# Side-chain changes in a minibinder against YtxJ

The target was the bacillithiol system redox-active protein YtxJ, from the FCB group.

Target sequence: MISDPSQIVPIIEASQENPQLIYKHSHRCSVCFVARGELEQSAADIKKYADMHFVNVVRSRDASNKIASELDVRHESPQAILIDQGEVVWHGSHGSIDADAILEYFK

Starting binder sequence: SRRARLDRIFRRLETGHRAAIRAKARRLRRSGKAHLSVTRADLRRLFDRVRRALEEVLRESPPTDEAFEDALYARSHAVLGEFLRANTHR

Structure prediction before any mutation:
């Protein structure tokens, strides 16, 4: 769980060793709730290839803003961002978020 | 008032749940692994259940307005989750 903006740069640096997946969501958003459930259902498969991080954009706005500024990806919610070797290699928002799309990157 | 806040959040949840159901249906169609079958009557029953869950939160009288709103979203999302599981067919 990401809750503080100081956690962001270390996650980006960690992507040099293992890819990092960040999922932005709002606890007030029905679409976010459903998409999160799907990612959690596939977590065992995703964790074979990447570390998974969740951020609640309503409760941790500073961290969410830091993610957008550090990665130069326009903020959206829900949004999933995959980081490998310090670079964003995939991102999707809303209806584009599904576990199969994320796993496809690793094939 | 808390009643007025409940009514506003309920209307937002109606819009949001419909959008989430449509998005889930589209993803399932793309994958072909399952399908989501939802009638107008199913939606009426869903939102009756959501309203009842929200009324329970109102009766529980959470200690802060933030706790009240968080409980409204959490209870409604739990009802949506149960609904989706019951109506997704392989």
């Amino acid at each position: 769980m990401i809750s503080d903006p100081s956690q962001i740069v270390p996650i980006i640096e960690a992507s040099q060793e293992n890819p990092q997946l960040i999922y932005k969501h709002s606890h007030r958003c029905s679409v976010c709730f459903v998409a999160r459930g799907e990612l959690e259902q596939s977590a065992a498969d995703i964790k074979k290839y990447a570390d998974m991080h969740f951020v609640n954009v309503v409760r941790s706005r500073d961290a969410s803003n830091k993610i957008a500024s550090e990665l130069d990806v326009r903020h959206e919610s829900p949004q999933a961002i995959l980081i490998d070797q310090g670079e964003v290699v995939w991102h999707g928002s809303h209806g584009s978020i599904d576990a199969d799309a994320i796993l496809e990157y690793f094939k | 008032s808390r009643r007025a806040r409940l009514d506003r959040i309920f209307r937002r949840l109606e819009t949001g749940h419909r959008a989430a159901i449509r998005a889930k249906a589209r993803r399932l169609r793309r994958s072909g692994k399952a399908h989501l079958s939802v009638t107008r009557a199913d939606l009426r029953r869903l939102f009756d259940r959501v309203r009842r869950a929200l009324e329970e939160v109102l009766r529980e009288s959470p200690p802060t307005d933030e706790a009240f709103e968080d409980a409204l979203y959490a209870r409604s999302h739990a009802v949506l989750g149960e609904f989706l599981r019951a109506n997704t067919h392989r």

Every structure and outcome here was computed, and none was measured.

1. K24V, D70G and L84F left predicted binding essentially unchanged. V24 and F84 still lay against target V34, but the binder gave up K24's salt bridge to target E38 and D70's links to target H27 and R59. Those polar contacts were apparently dispensable, or offset by new packing of binder L80 on target F33. The starting design remained the baseline.

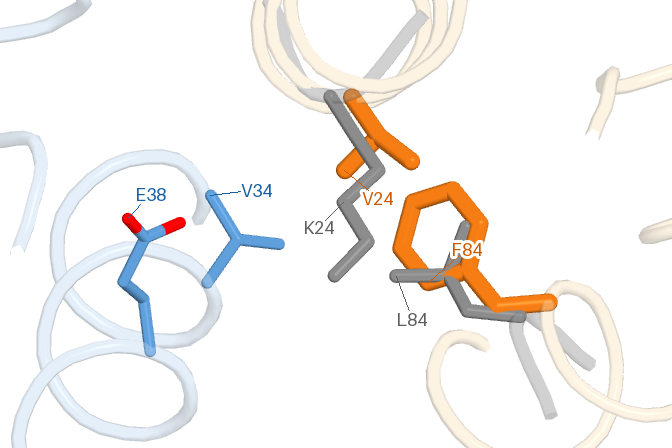
K24V and L84F near target V34 and E38, with old side chains in gray, new ones in orange and target residues in blue. Here and below, any dashes link polar atoms that lie close in one sampled model; the text counts only contacts that most of the models share.

2. L13Y, K33R, Y73G and G81A greatly reduced predicted binding. The mutant could not be placed reliably, so its contacts were unknown. Glycine removed the ring that binder Y73 had laid against target R28 and may also have loosened helix 3.

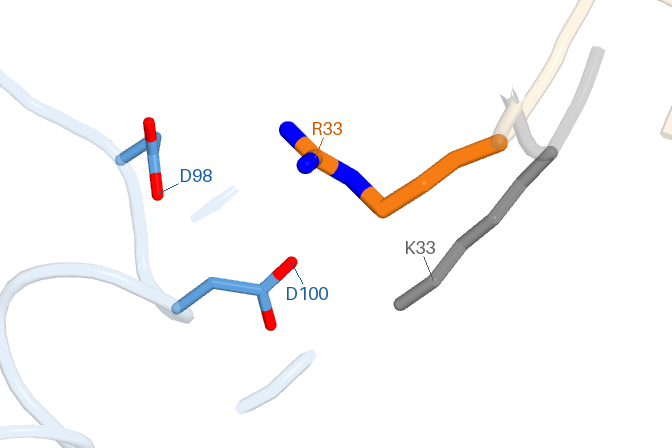
K33R, overlaid on the baseline pose, near target D98 and D100.

3. With A20F, K24Q, R27H and L80M, predicted binding was sharply reduced, and no convincing complex emerged. Binder A20 had sat against target S30 and V31, where a phenyl ring may not have fitted. Both side chains that had paired with target E38 were also replaced.

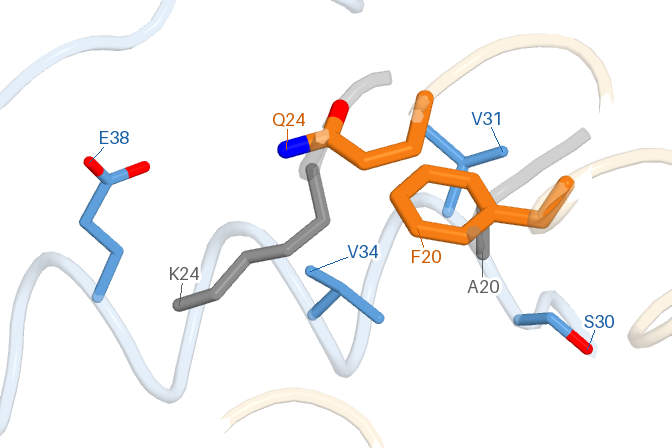
A20F and K24Q with target S30, V31, V34 and E38.

4. H17T, A19M and H77V brought a large reduction in predicted binding and left the binder's position uncertain. Binder H17 had hydrogen-bonded to target S30, while H77 had covered target R28, C29, S30 and F33. The shorter, beta-branched replacements probably could not reach as far.

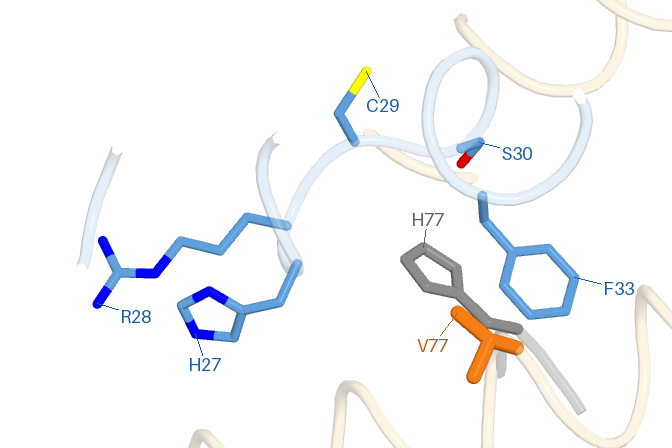
H77V, superimposed on the baseline pose, beside target H27 to S30 and F33.

5. The mutant carrying A20I, Y73R and L80G showed much reduced predicted binding, with no dependable docking. Isoleucine may have crowded target S30 and V31, and arginine put a positive charge where tyrosine had rested on target R28. Neither explanation was tested alone.

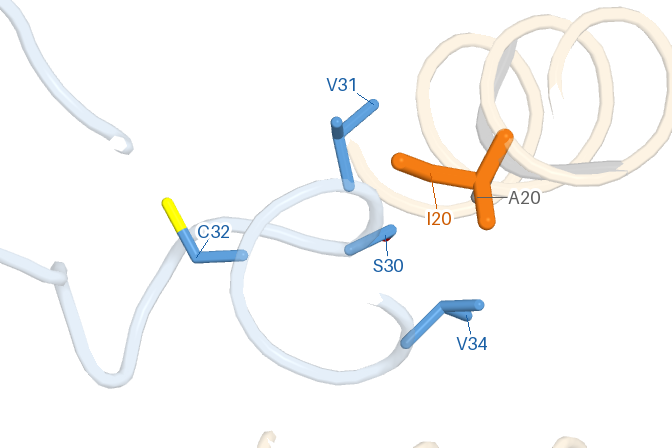
A20I, laid onto the baseline pose, with target S30, V31, C32 and V34.

6. E14Q, R27L, S31R and H77F improved predicted binding. F77 covered the same target residues as histidine (R28, C29, S30 and F33), plausibly at a lower cost in shedding water, and binder L80 now met target F33. L27 traded a salt bridge for packing against target E38 and D98, while R31, unlike serine, reached the acidic cluster of target E38, D98 and D100. Binder K24 and K33 lost their salt bridges, and Q14 made no lasting contact. No single change could be credited, and all four entered the baseline.

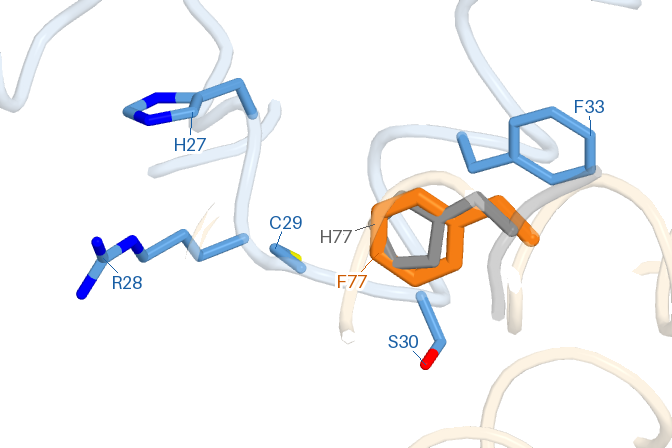
H77F with target H27, R28, C29, S30 and F33.

7. After L27I, F77I and L80A, predicted binding was reduced. I77 kept only target F33 from the patch the ring had covered, A80 no longer reached that residue, and I27 lost target D98. The thinner packing was the likely cause.

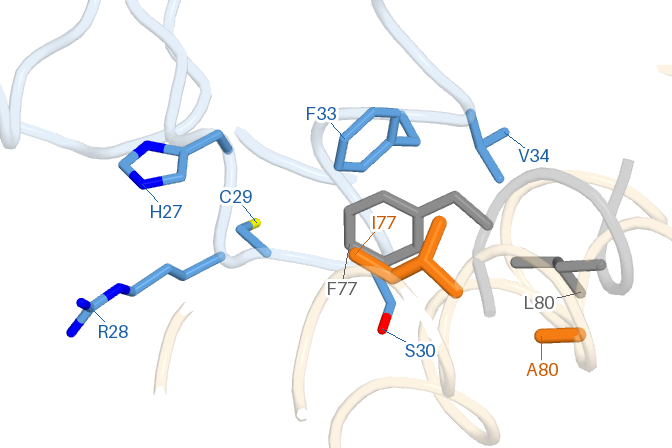
F77I and L80A beside target H27 to S30, F33 and V34.

8. Combining L27R, R31S, F77H and L84I reduced predicted binding. This mutant largely restored the starting interface: binder R27 and K24 paired with target E38 again, but S31 fell short of the acidic cluster. H77 missed target C29, and binder L80 came away from target F33. Packing of I84 on target V34 evidently did not compensate.

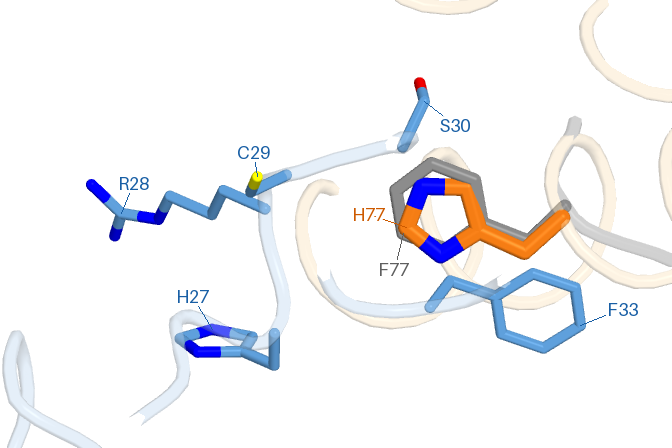
F77H alongside target H27 to S30 and F33.

9. With H17D, R52A and R85E, predicted binding was improved. D17 kept histidine's hydrogen bond to target S30 without its packing, and positions 52 and 85 had no stable contact before or after. A carboxylate may have suited the serine better, or the lower positive charge may have helped, but the contacts did not settle it. This mutant became the baseline.

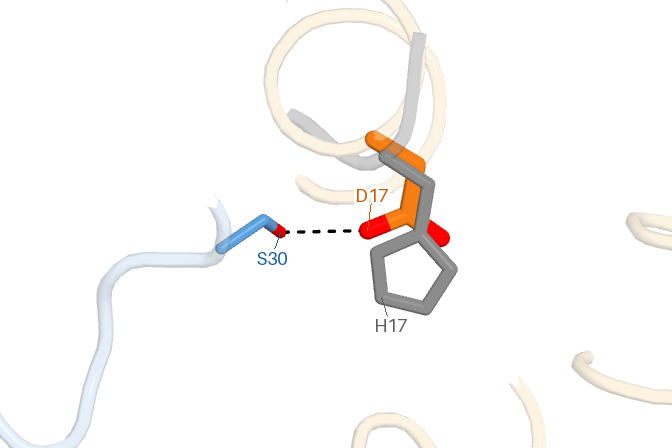
H17D next to target S30.

10. D17A, A19R and F77L reduced predicted binding severely. A17 could not form the hydrogen bond to target S30, and L77 held target S30 and F33 but let go of R28 and C29. Binder R19, like alanine, only grazed target V31. As in mutant 7, an aliphatic side chain seemed a poor substitute for the flat ring.

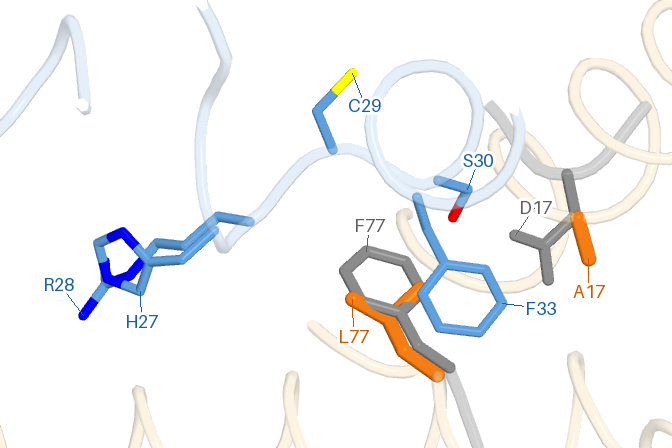
F77L and D17A with target H27 to S30 and F33.

11. For A23T, L27I, R30Y and F77H, predicted binding was greatly reduced. Y30 lost arginine's hydrogen bond to the target G95 backbone and its salt bridge to target D98, which I27 also released. H77 gained a hydrogen bond to target S30 but left target R28. Weakening both binder helices' contacts at once probably accounted for the size of the drop.

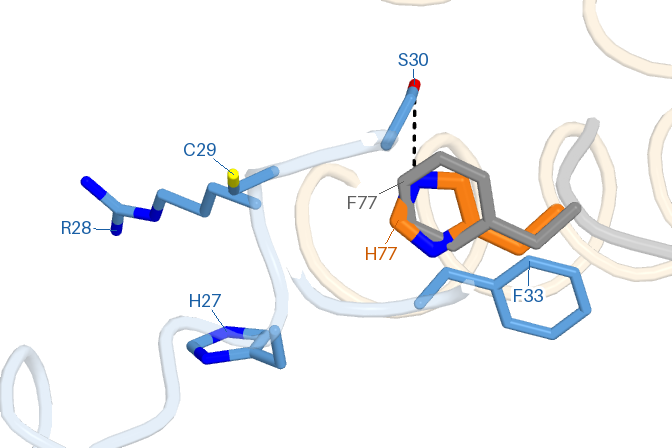
F77H among target H27, R28, C29, S30 and F33.

12. A19E, A20G, K24R and R44D together reduced predicted binding. R24 added links to target E38 and Q41, and E19 leaned on target V31, yet G20 lost alanine's close fit against target S30 and V31. That methyl group, or alanine's preference for helices, may have mattered more than the gains. Binder D44 stayed out of the interface.

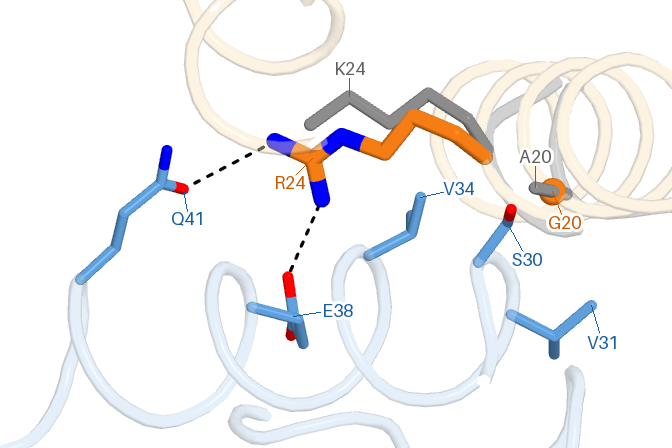
A20G and K24R with target S30, V31, V34, E38 and Q41.

13. K24L, R30L, R31W and F77Y led to steeply reduced predicted binding, without a trustworthy structure of the complex. The binder lost much of the positive charge facing target E38, D98 and D100, a plausible cause. Any effect of the added hydroxyl at position 77 could not be separated out.

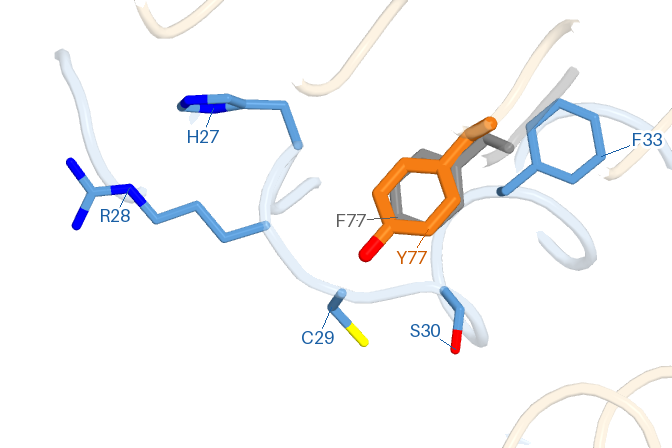
F77Y near target H27 to S30 and F33.

14. With K24R, R31Q and E66T, predicted binding stayed about the same, and the baseline was kept. Q31 replaced arginine's salt bridges with hydrogen bonds to target E38 and D98, while binder K33 picked up target D100. R24 still rested on target V34, and E66 had only brushed target R59. A neutral polar residue seemed adequate at position 31.

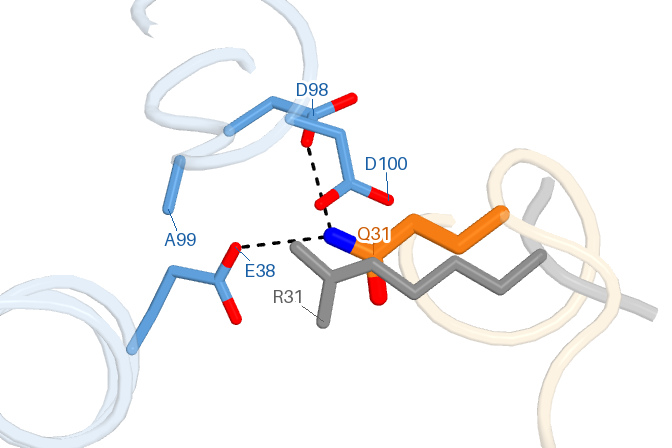
R31Q with target E38, D98, A99 and D100.

15. R30H, R31A and E66I made no appreciable difference to predicted binding and were not carried forward. H30 lost the target G95 backbone but hydrogen-bonded to target D98, while A31 and I66 made no persistent contact. The salt bridges of binder R31 thus looked dispensable, which pointed toward F77 or L27 as the source of the gain in mutant 6.

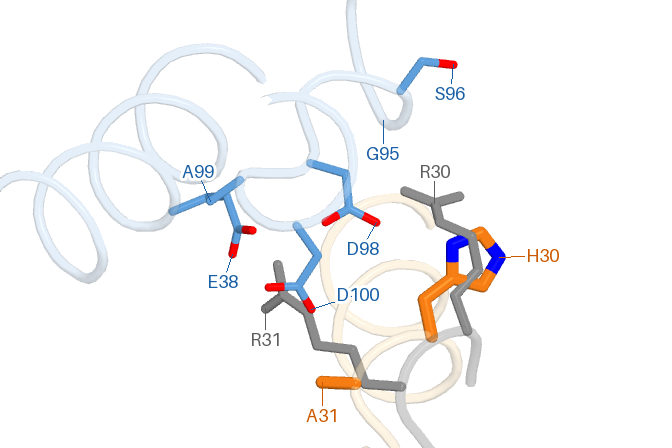
R31A and R30H near target E38, G95, D98 and D100.

16. R31L, E69W, Y73K and L80D strongly reduced predicted binding, and the binder found no well-defined placement. The changes removed E69's salt bridge to target R28, set a lysine beside that arginine, and put a carboxylate where leucine had met target F33. Any of these could have been costly.

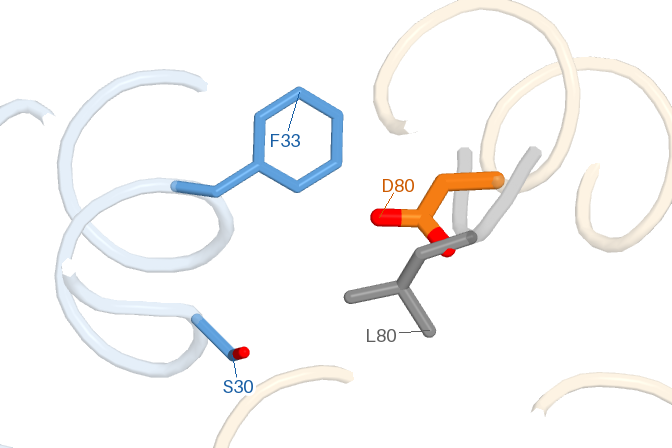
L80D, overlaid on the baseline pose, with target S30 and F33.

17. Following L27K, R30V and E69F, predicted binding was heavily reduced. K27 paired with target E38 and hydrogen-bonded to the target I97 backbone, but V30 lost target G95 and D98, and F69 merely skimmed target R28 where glutamate had formed a salt bridge. The new polar contacts apparently could not replace the old ones.

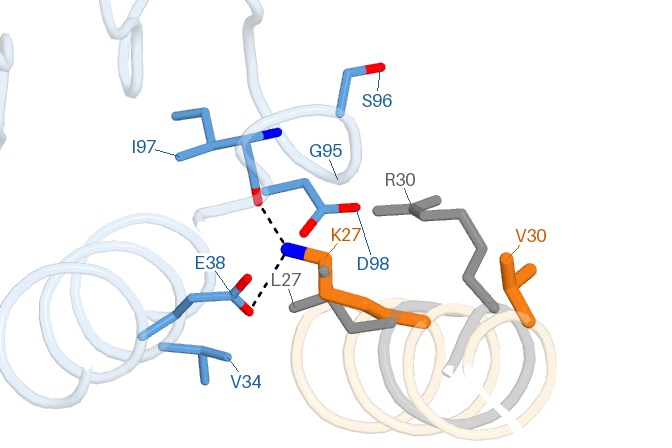
L27K and R30V with target V34, E38 and G95 to D98.

18. A20I, A23L and E66A reduced predicted binding by a wide margin, leaving no reliable arrangement to inspect. Binder A23 and E66 had been marginal contacts, so suspicion fell again on bulk at position 20, against target S30 and V31. Crowding by L23 near target G95 was also possible.

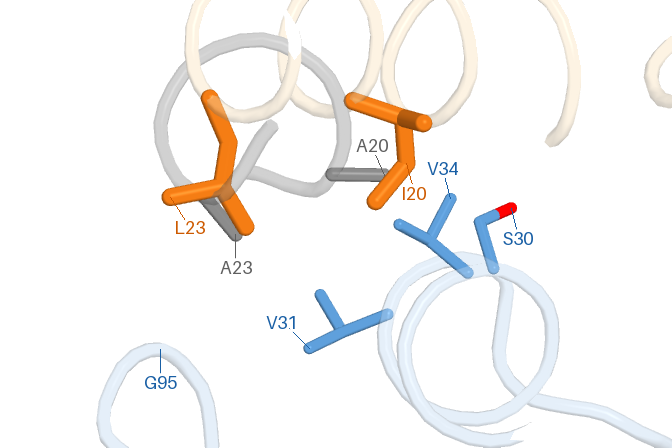
A20I and A23L beside target S30, V31, V34 and G95.

The best design was mutant 9, which carried E14Q, H17D, R27L, S31R, R52A, H77F and R85E. Its predicted binding was greatly improved over the start, and its interface was modelled with confidence.

Final binder sequence: SRRARLDRIFRRLQTGDRAAIRAKARLLRRRGKAHLSVTRADLRRLFDRVRAALEEVLRESPPTDEAFEDALYARSFAVLGEFLEANTHR

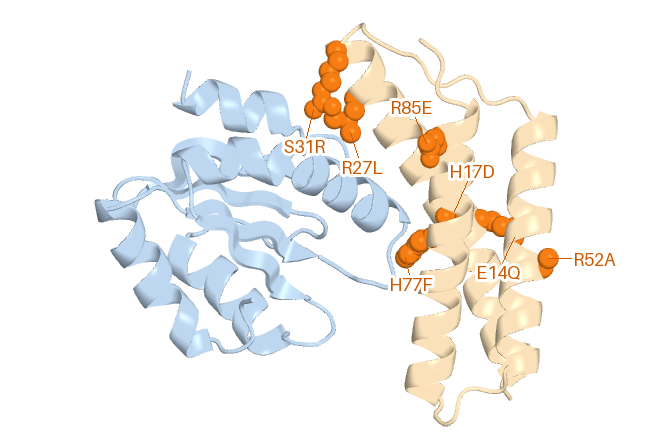
The final complex, with the target in pale blue, the binder in pale orange and side chains that differ from the start as orange spheres.

The predictions favored a binder whose helices 1 and 3 closed around target R28 to V34. On helix 3, that meant phenylalanine at 77 spanning target R28, C29, S30 and F33, leucine at 80 against target F33, and glutamate at 69 and tyrosine at 73 to meet target R28. On helix 1, they favored a hydrogen-bonding residue such as aspartate at 17 for target S30, alanine at 20, leucine at 27 against target E38 and D98, and a donor such as arginine at 30 for target D98. Binder positions 24, 31, 66, 70 and 84 tolerated at least some substitutions.

The predictions disfavored bulk or glycine at binder position 20, aliphatic residues at 77, hydrophobic replacements at 30 or 69, glycine or positive charge at 73, and tiny or acidic side chains at 80. Because every mutant combined several changes, these preferences were inferred from recurring patterns.